# Editing a nanobody against an Aha1-like domain

The target is the Activator of Hsp90 ATPase homologue 1/2-like C-terminal domain-containing protein from Actinomycetes.

Target sequence: MTDTTIAGDFTAVLDLPAAPEDLIALFTSPEGVSRWWGPTTGDGKIGGVLVISFGEHGQNAVRVLQTDPGRVVWEPVVADGLTPTGHTHEWLGTTIEVEVRAAGEGAQLHFRHRGLTPKLACWDDCVAGWNHFMASISSLLRTGSGHPYGS

Starting nanobody, numbered sequentially rather than by an antibody scheme: QVQLVESGGGLVQPGGSLRLSCAASGFTVPPRAYAWFRQAPGKEREGVSWLRNFFGVATYVDSVKDRFTISRHNANNTVYLQMNMLKPEDTAIYYCAALTSYGSPKSPEKYDYWGQGTQVTVSS

Predicted complex (target, then binder):
């Protein structure tokens, strides 16, 4: 029996009533990300930067590193002309990874923020944020409405 | 420079209501939380209510739960404490505070900015 020690990175696993490609689409365009995370602009293709706005709290910017049929990888970045969120400096050097697998008539989404661990000062706030937005994705796919920032 | 300015305190009969306001200005980085603390004569300052700013999640000390409501209006950056069904034991100076540093939102020593306080007196 292997010991499955939690690695410390934030992770979530969602079982969703949607095709894998519909889940991936939520991470690869401004329109898709806007449905669950927050008002988003920019470019979701490889090398592009998605910019997510949180009103007075600033913006998150992520560069798209990988877009395979079942996998998306983002890296947080600082971009000129943006007001970064207060946690942005702690996110630099981390990656946000999404892996999607078909499961029955739906799919399972595996979310991992590699490097977001309890050692970071923003841990409590960022975990609360990701838990909210993972629930936002679930609500979007089950009811048609997510809970992006500002909704 | 950061300022927090409370208003709305006063004298009220038991069972009455008051609404405290805290006008917040001068923040370059939005606070992670706003809170109301209170201090009665001869007692230590205690937390009353906390508002996590990002999602607007409110929490309360048990003794005021269901009677007090904390809220924030983004347009005028004002934090409110609606106090209903007031009791003599609610008599205190009420302070608005803001947390910008990471740390426990319930600990008063972690709060970076404080208002000057407004007196609430509940007496027949």
């Amino acid at each position: 029996m292997t010991d499955t020690t939690i690695a410390g990175d934030f992770t979530a696993v969602l079982d969703l009533p949607a095709a894998p490609e519909d889940l991936i689409a939520l991470f690869t365009s401004p329109e898709g990300v806007s449905r669950w995370w927050g008002p988003t602009t920019g470019d979701g293709k490889i090398g592009g930067v998605l910019v997510i706005s949180f009103g007075e709290h600033g913006q998150n910017a992520v560069r798209v590193l990988q877009t395979d049929p079942g996998r998306v990888v983002w890296e947080p970045v600082v971009a000129d002309g943006l007001t970064p969120t207060g946690h942005t400096h702690e996110w630099l050097g981390t990656t946000i990874e999404v892996e999607v697998r078909a499961a029955g008539e739906g799919a399972q989404l595996h979310f991992r923020h590699r490097g977001l661990t309890p050692k970071l000062a923003c841990w409590d706030d960022c975990v609360a944020g990701w838990n909210h937005f993972m629930a936002s994705i679930s609500s979007l796919l089950r009811t048609g409405s997510g809970h992006p920032y500002g909704s | 420079q950061v300022q927090l300015v409370e208003s709305g305190g006063g004298l009220v009969q038991p069972g009455g209501s008051l609404r405290l306001s805290c006008a917040a200005s001068g923040f370059t980085v939005p606070p992670r939380a706003y809170a109301w603390f209170r201090q009665a004569p001869g007692k230590e300052r205690e937390g009353v209510s906390w508002l996590r700013n990002f999602f607007g999640v409110a929490t309360y000390v048990d003794s005021v739960k269901d009677r007090f409501t904390i809220s924030r209006h983004n347009a005028n950056n004002t934090v409110y404490l609606q106090m209903n069904m007031l009791k003599p034991e609610d008599t205190a100076i009420y302070y608005c505070a803001a947390l910008t540093s990471y740390g426990s939102p319930k600990s008063p020593e972690k709060y970076d900015y404080w208002g000057q306080g407004t007196q609430v007196t509940v007496s027949s």

Every structure and every effect on binding described here comes from computation, not experiment.

## 1. R32L/R52N/N53T/F55H

This variant replaces R32 in the nanobody's CDR1 and R52, N53 and F55 in CDR2. Their original contacts are unknown, because the starting design has no reliable placement on the target. Predicted affinity falls. The variant's position is also uncertain, so no contact explains the drop.

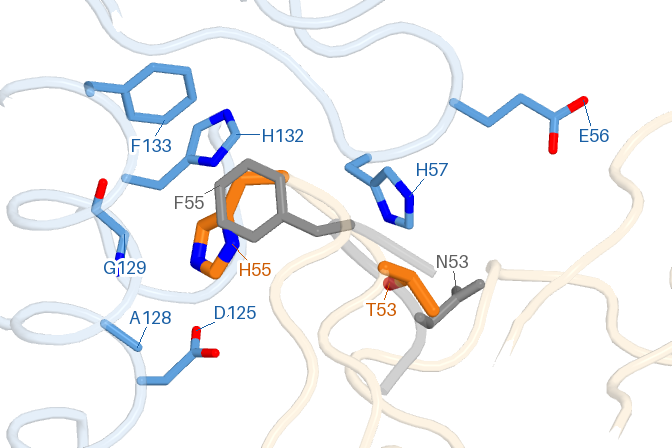
Binder edits F55H and N53T near target E56, H57, H132 and F133, with old side chains gray, new ones orange and target residues blue. Dashes in these pictures mark polar contacts in a single prediction; the text goes by what most predictions agree on, which may be fewer bonds.

## 2. F54I

Back on the starting design, the aromatic F54 in CDR2, with no known partner, becomes a branched isoleucine. The edit is expected to hurt. No clear binding mode emerges, though a flat ring may suit this position better than a smaller aliphatic group.

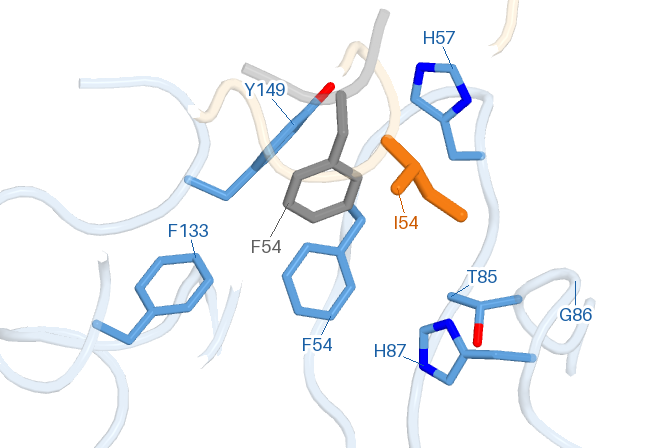
Binder edit F54I near target F54, H57, H87 and F133.

## 3. N53L/P105T

Leucine replaces the polar N53 in CDR2, and threonine replaces the rigid P105 in CDR3. Neither old residue has established contacts. The pair underperforms the starting design in silico. With the complex still poorly defined, the cause is unclear.

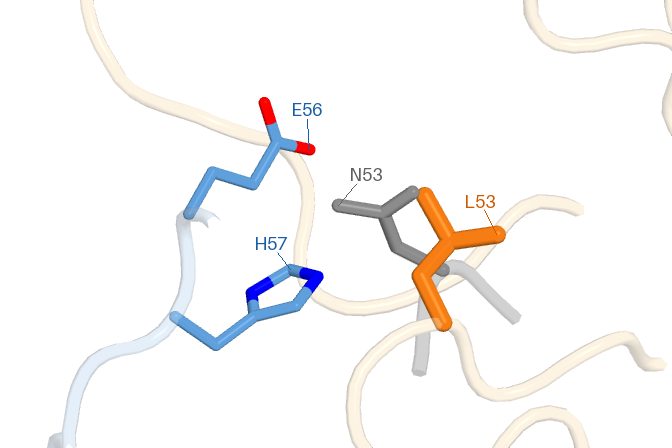
Binder edit N53L beside target E56 and H57.

## 4. R32H

In CDR1, R32, whose partners are unknown, gives way to a shorter, mostly neutral histidine. This is predicted to impair binding. Losing positive charge could matter against an acidic target, but there is no dependable model of the complex to confirm it.

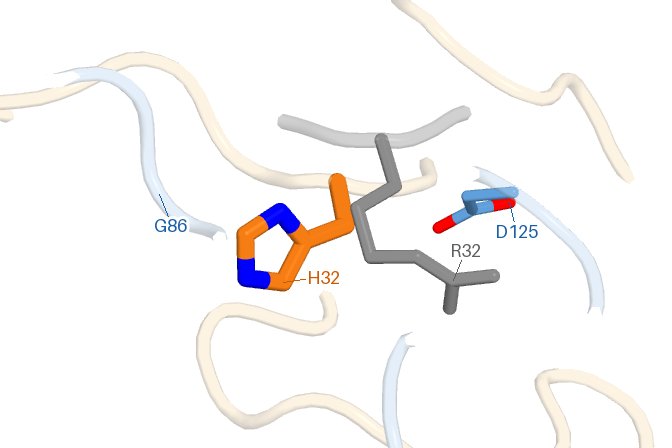
Binder edit R32H with target G86 and D125.

## 5. R52Y/N53R/S104G/P108E

These edits move an arginine one place along CDR2, put tyrosine in its place, and add a glycine and a glutamate to CDR3. The old residues have no assignable contacts. Predicted affinity drops, and the nanobody still finds no definite position. The starting design remains the best design so far.

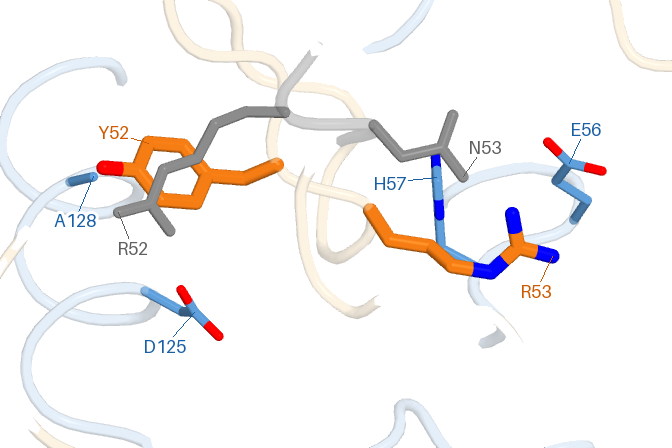
Binder edits R52Y and N53R near target E56, H57, D125 and A128.

## 6. L99R/S104K

Two positive charges enter CDR3, replacing L99 and S104, neither of which has a known partner. The variant is predicted to improve binding, and both edits are carried forward.

The nanobody now adopts a well-defined position. Its K104 forms a salt bridge with D124 on a target helix, while R99 makes no persistent contact. Added positive charge plausibly suits the neighboring target acids D124 and D125, although the two edits' contributions cannot be separated.

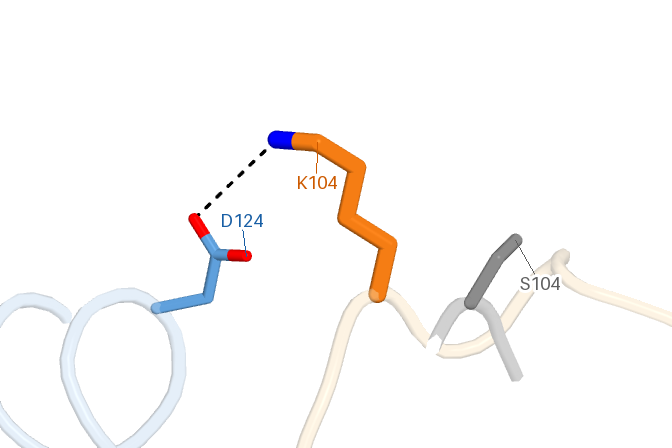
Binder edit S104K beside target D124.

## 7. N53W/F54I

In the best design so far, binder N53 hydrogen-bonds to target E56 and rests against H57. Binder F54 sits among the target's aromatic F54, H57, F133 and Y149. Changing them to tryptophan and isoleucine is expected to hurt.

The placement becomes uncertain again. Isoleucine probably fits the aromatic cluster poorly, consistent with variant 2, but the bulky tryptophan could also contribute.

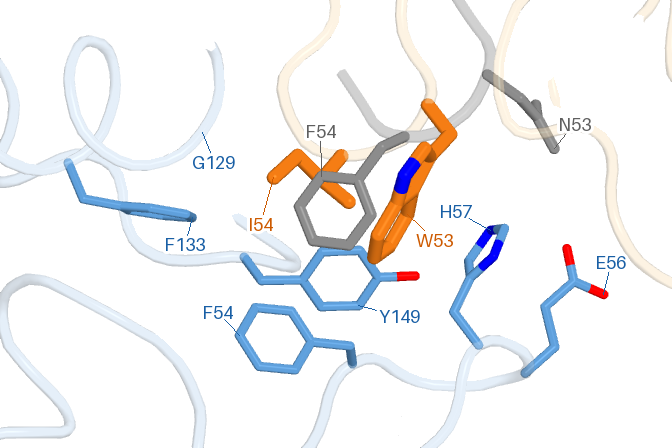
Binder edits F54I and N53W among target F54, E56, H57, F133 and Y149.

## 8. P30S/F55Y

Binder P30 in CDR1 touches target E56 and H57, while binder F55 lies against G129, H132 and F133 on a target helix. With serine and tyrosine in their places, predicted affinity falls.

The model no longer settles on a binding mode. Serine may loosen CDR1, or tyrosine's hydroxyl may be hard to accommodate against the helix.

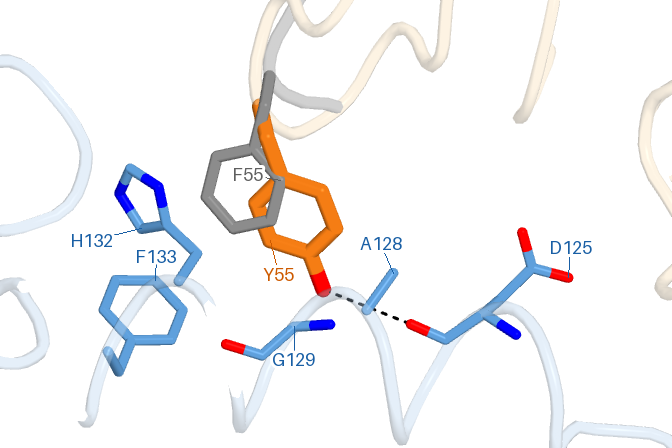
Binder edit F55Y near target G129, H132 and F133.

## 9. R52F

Binder R52 makes a salt bridge with target D125, and this edit substitutes an uncharged aromatic ring. The variant underperforms in silico.

Its position on the target is no longer reliable. Phenylalanine cannot pair with a carboxylate, so the result suggests that the salt bridge helps hold this particular arrangement of loops in place.

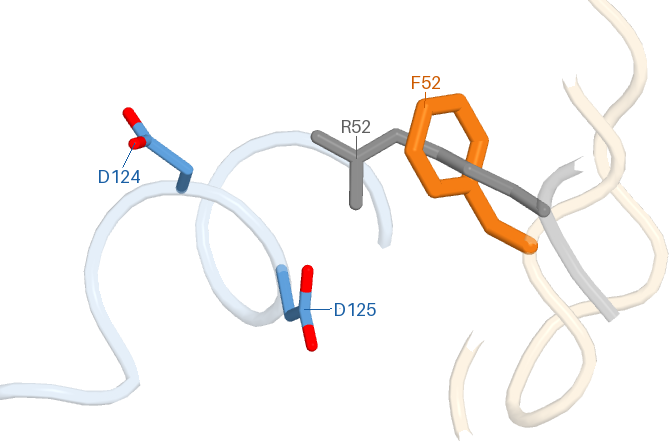
Binder edit R52F beside target D124 and D125.

## 10. P30I/F54W/F55Y/Y102N

Binder P30 touches target E56 and H57, binder F54 occupies the aromatic cluster, and binder F55 covers the helix around target G129. In CDR3, Y102 contacts target G86, H87, A121, C122 and D125 and hydrogen-bonds to the H87 backbone. Replacing all four is predicted to impair binding severely.

No trustworthy complex remains. Enlarging two rings while removing a third probably spoils the fit, though no single edit can be blamed.

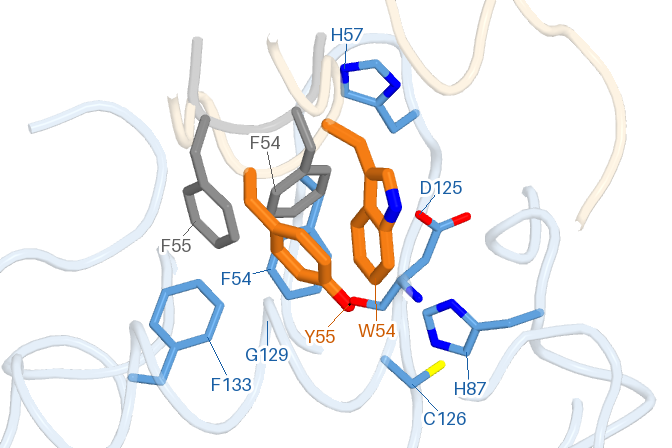
Binder edits F54W and F55Y near target F54, H57, H87 and F133.

## 11. Y102L

Here binder Y102, which spans target G86, H87, A121, C122 and D125, changes alone to leucine. Predicted affinity falls, and the binding mode becomes unclear.

Leucine is hydrophobic but has neither the broad ring nor the hydroxyl. This site likely rewards tyrosine's combination of packing and hydrogen bonding to the target H87 backbone.

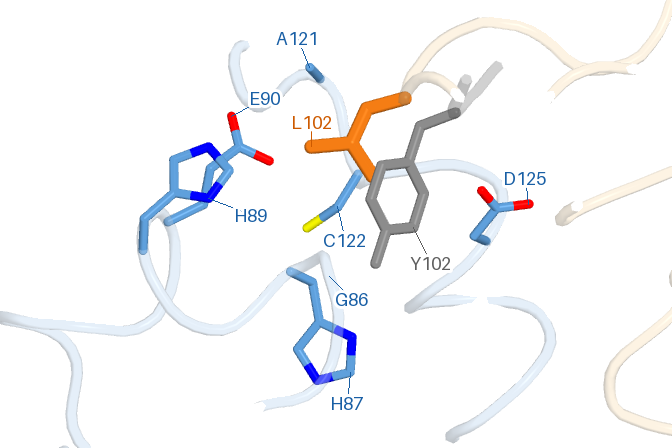
Binder edit Y102L among target G86, H87, A121, C122 and D125.

## 12. R52Y/K104S

Binder R52 and K104 form salt bridges with target D125 and D124, respectively. Exchanging them for tyrosine and the original serine is expected to hurt.

The nanobody loses its defined placement. Both replacements can hydrogen-bond, but neither is charged, and this arrangement appears to need charge pairing with the acidic helix. The effect of K104S alone is unknown.

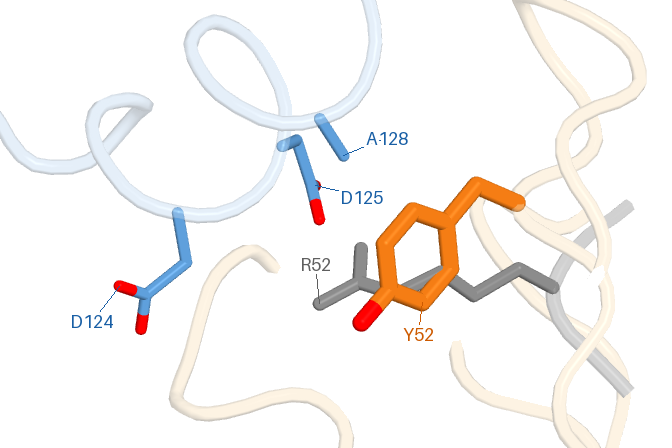
Binder edit R52Y near target D124, D125 and A128.

## 13. A33V

A33 in CDR1 has no lasting contact with the target, and valine makes it a little bulkier. The variant outperforms the best design so far in silico, and the edit is kept.

V33 does not engage the target either, but its neighbor R32 gains a salt bridge with target D125. The benefit is probably indirect: the branched side chain may adjust CDR1 so that the arginine reaches the acid.

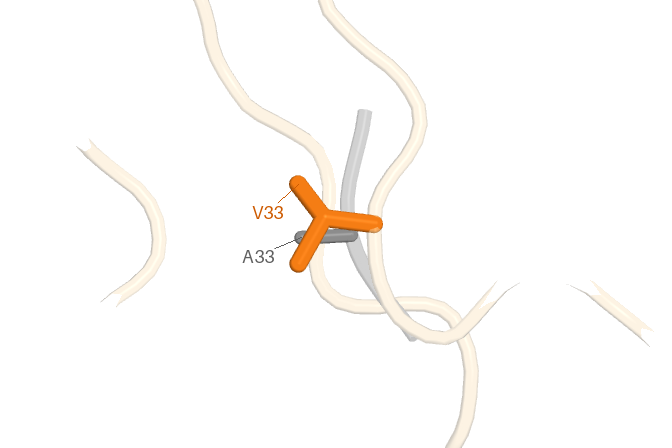
Binder edit A33V, with no target residue close enough to be drawn.

## 14. F55H

Binder F55, lying against target G129, H132 and F133, becomes a smaller, more polar histidine. The edit is predicted to impair binding.

H55 touches target A128, G129 and H132 and hydrogen-bonds to the G129 backbone, but it no longer reaches F133. Elsewhere, binder R52 picks up target A128 and binder Y102 picks up target A121, while binder R32 loses its salt bridge. The new contacts apparently do not repay the lost aromatic packing and charge pair.

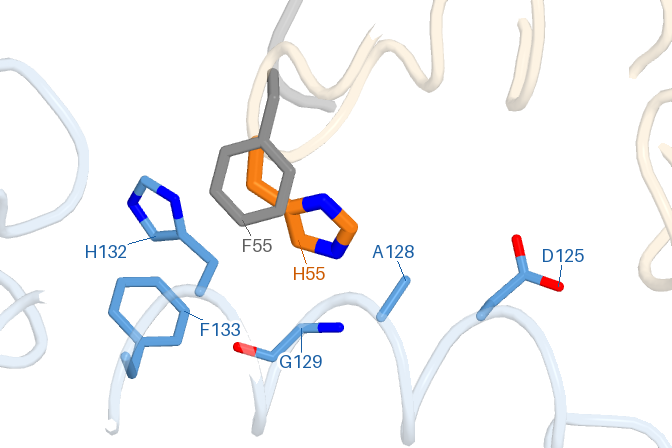
Binder edit F55H beside target A128, G129, H132 and F133.

## 15. F54P/F55L/Y102W/G103L

Binder F54 sits in the aromatic cluster, and binder F55 lies along the target helix. Y102 hydrogen-bonds to target H87 and touches G86, C122 and D125, while the backbone of binder G103 hydrogen-bonds to target D125. With all four replaced, predicted affinity falls sharply.

The variant has no credible placement. CDR2 loses two rings, and the added bulk in CDR3 may crowd the target helix. Any of these changes could contribute.

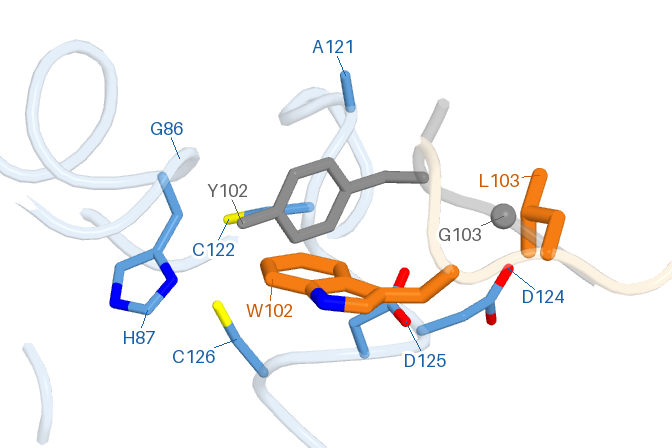
Binder edits Y102W and G103L, laid onto the earlier design's pose, near target H87, C122, D124 and D125.

## 16. R52F/N53L/P105T/K110E

Binder R52 pairs with target D125, and binder N53 hydrogen-bonds to target E56 and touches H57. P105 and K110 in CDR3 have no consistent target contacts. Predicted affinity rises greatly with these four edits, and all are kept.

The nanobody shifts on the target. Its F52 rests on target D125 and A128, and L53 makes a backbone hydrogen bond to target H57. T105 lies against target D124 and hydrogen-bonds to it through both backbone and side chain, which proline cannot do. E110 stays out of contact. Binder F54 gains target G58 and H87, and binder F55 gains target F54, while P30 and R32 in CDR1 lose their contacts.

R52F was predicted to hurt in variant 9, as was N53L/P105T in variant 3, both on earlier backgrounds. Their value therefore seems to depend on the surrounding sequence and the shifted position, and no one edit earns the credit.

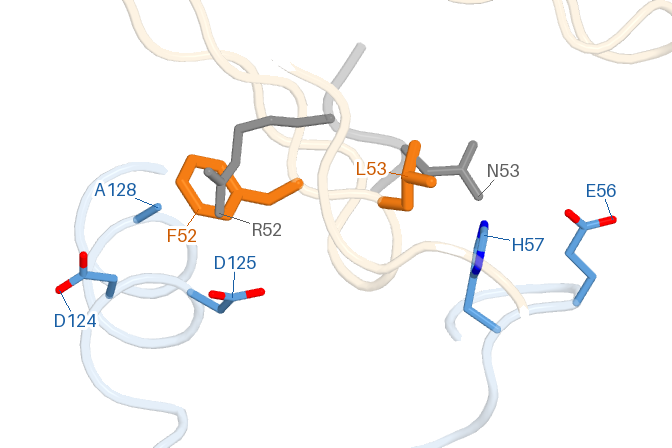
Binder edits R52F and N53L near target H57, D124, D125 and A128.

## The final design

Variant 16 is the best overall, with a confidently modelled interface and far stronger predicted binding than the start. It carries A33V/R52F/N53L/L99R/S104K/P105T/K110E.

Final sequence: QVQLVESGGGLVQPGGSLRLSCAASGFTVPPRVYAWFRQAPGKEREGVSWLFLFFGVATYVDSVKDRFTISRHNANNTVYLQMNMLKPEDTAIYYCAARTSYGKTKSPEEYDYWGQGTQVTVSS

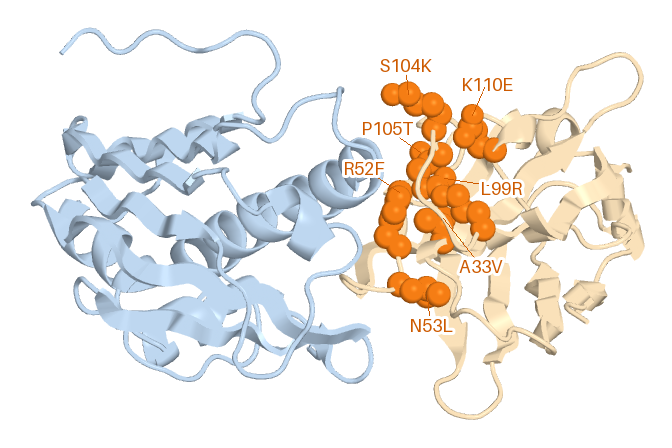
The whole final complex, with the target pale blue, the binder pale orange and side chains that differ from the start as orange spheres.

## What this target wants from a binder

The predictions favor aromatic packing beside polar contacts to an acidic helix. In the final model, binder F54 meets target F54, H57, G58, Q59 and H87. Binder F55 meets target F54, H87, D125, C126, G129 and F133. Binder Y102 fits between target G86/H87 and A121, C122 and D125, hydrogen-bonding to the H87 backbone. Every variant altering one of these three binder residues underperforms in silico, even with another aromatic, although many include other edits.

Target D124 and D125 favor cationic or hydrogen-bonding partners, whose identity can change with the binding mode. Binder K104 and R52 serve earlier, whereas the final model uses T105 for D124 and an R99 salt bridge for D125. Around this core, binder F52 and V57 supply hydrophobic contact with target A128, V57 also touches target H132, and binder position 53 contributes through its backbone.

The predictions argue against replacing phenylalanine at binder positions 54 and 55 or tyrosine at 102, and against leaving the target's two aspartates without partners. They also favor judging edits at 52, 53 and 105 together, in the design that will carry them.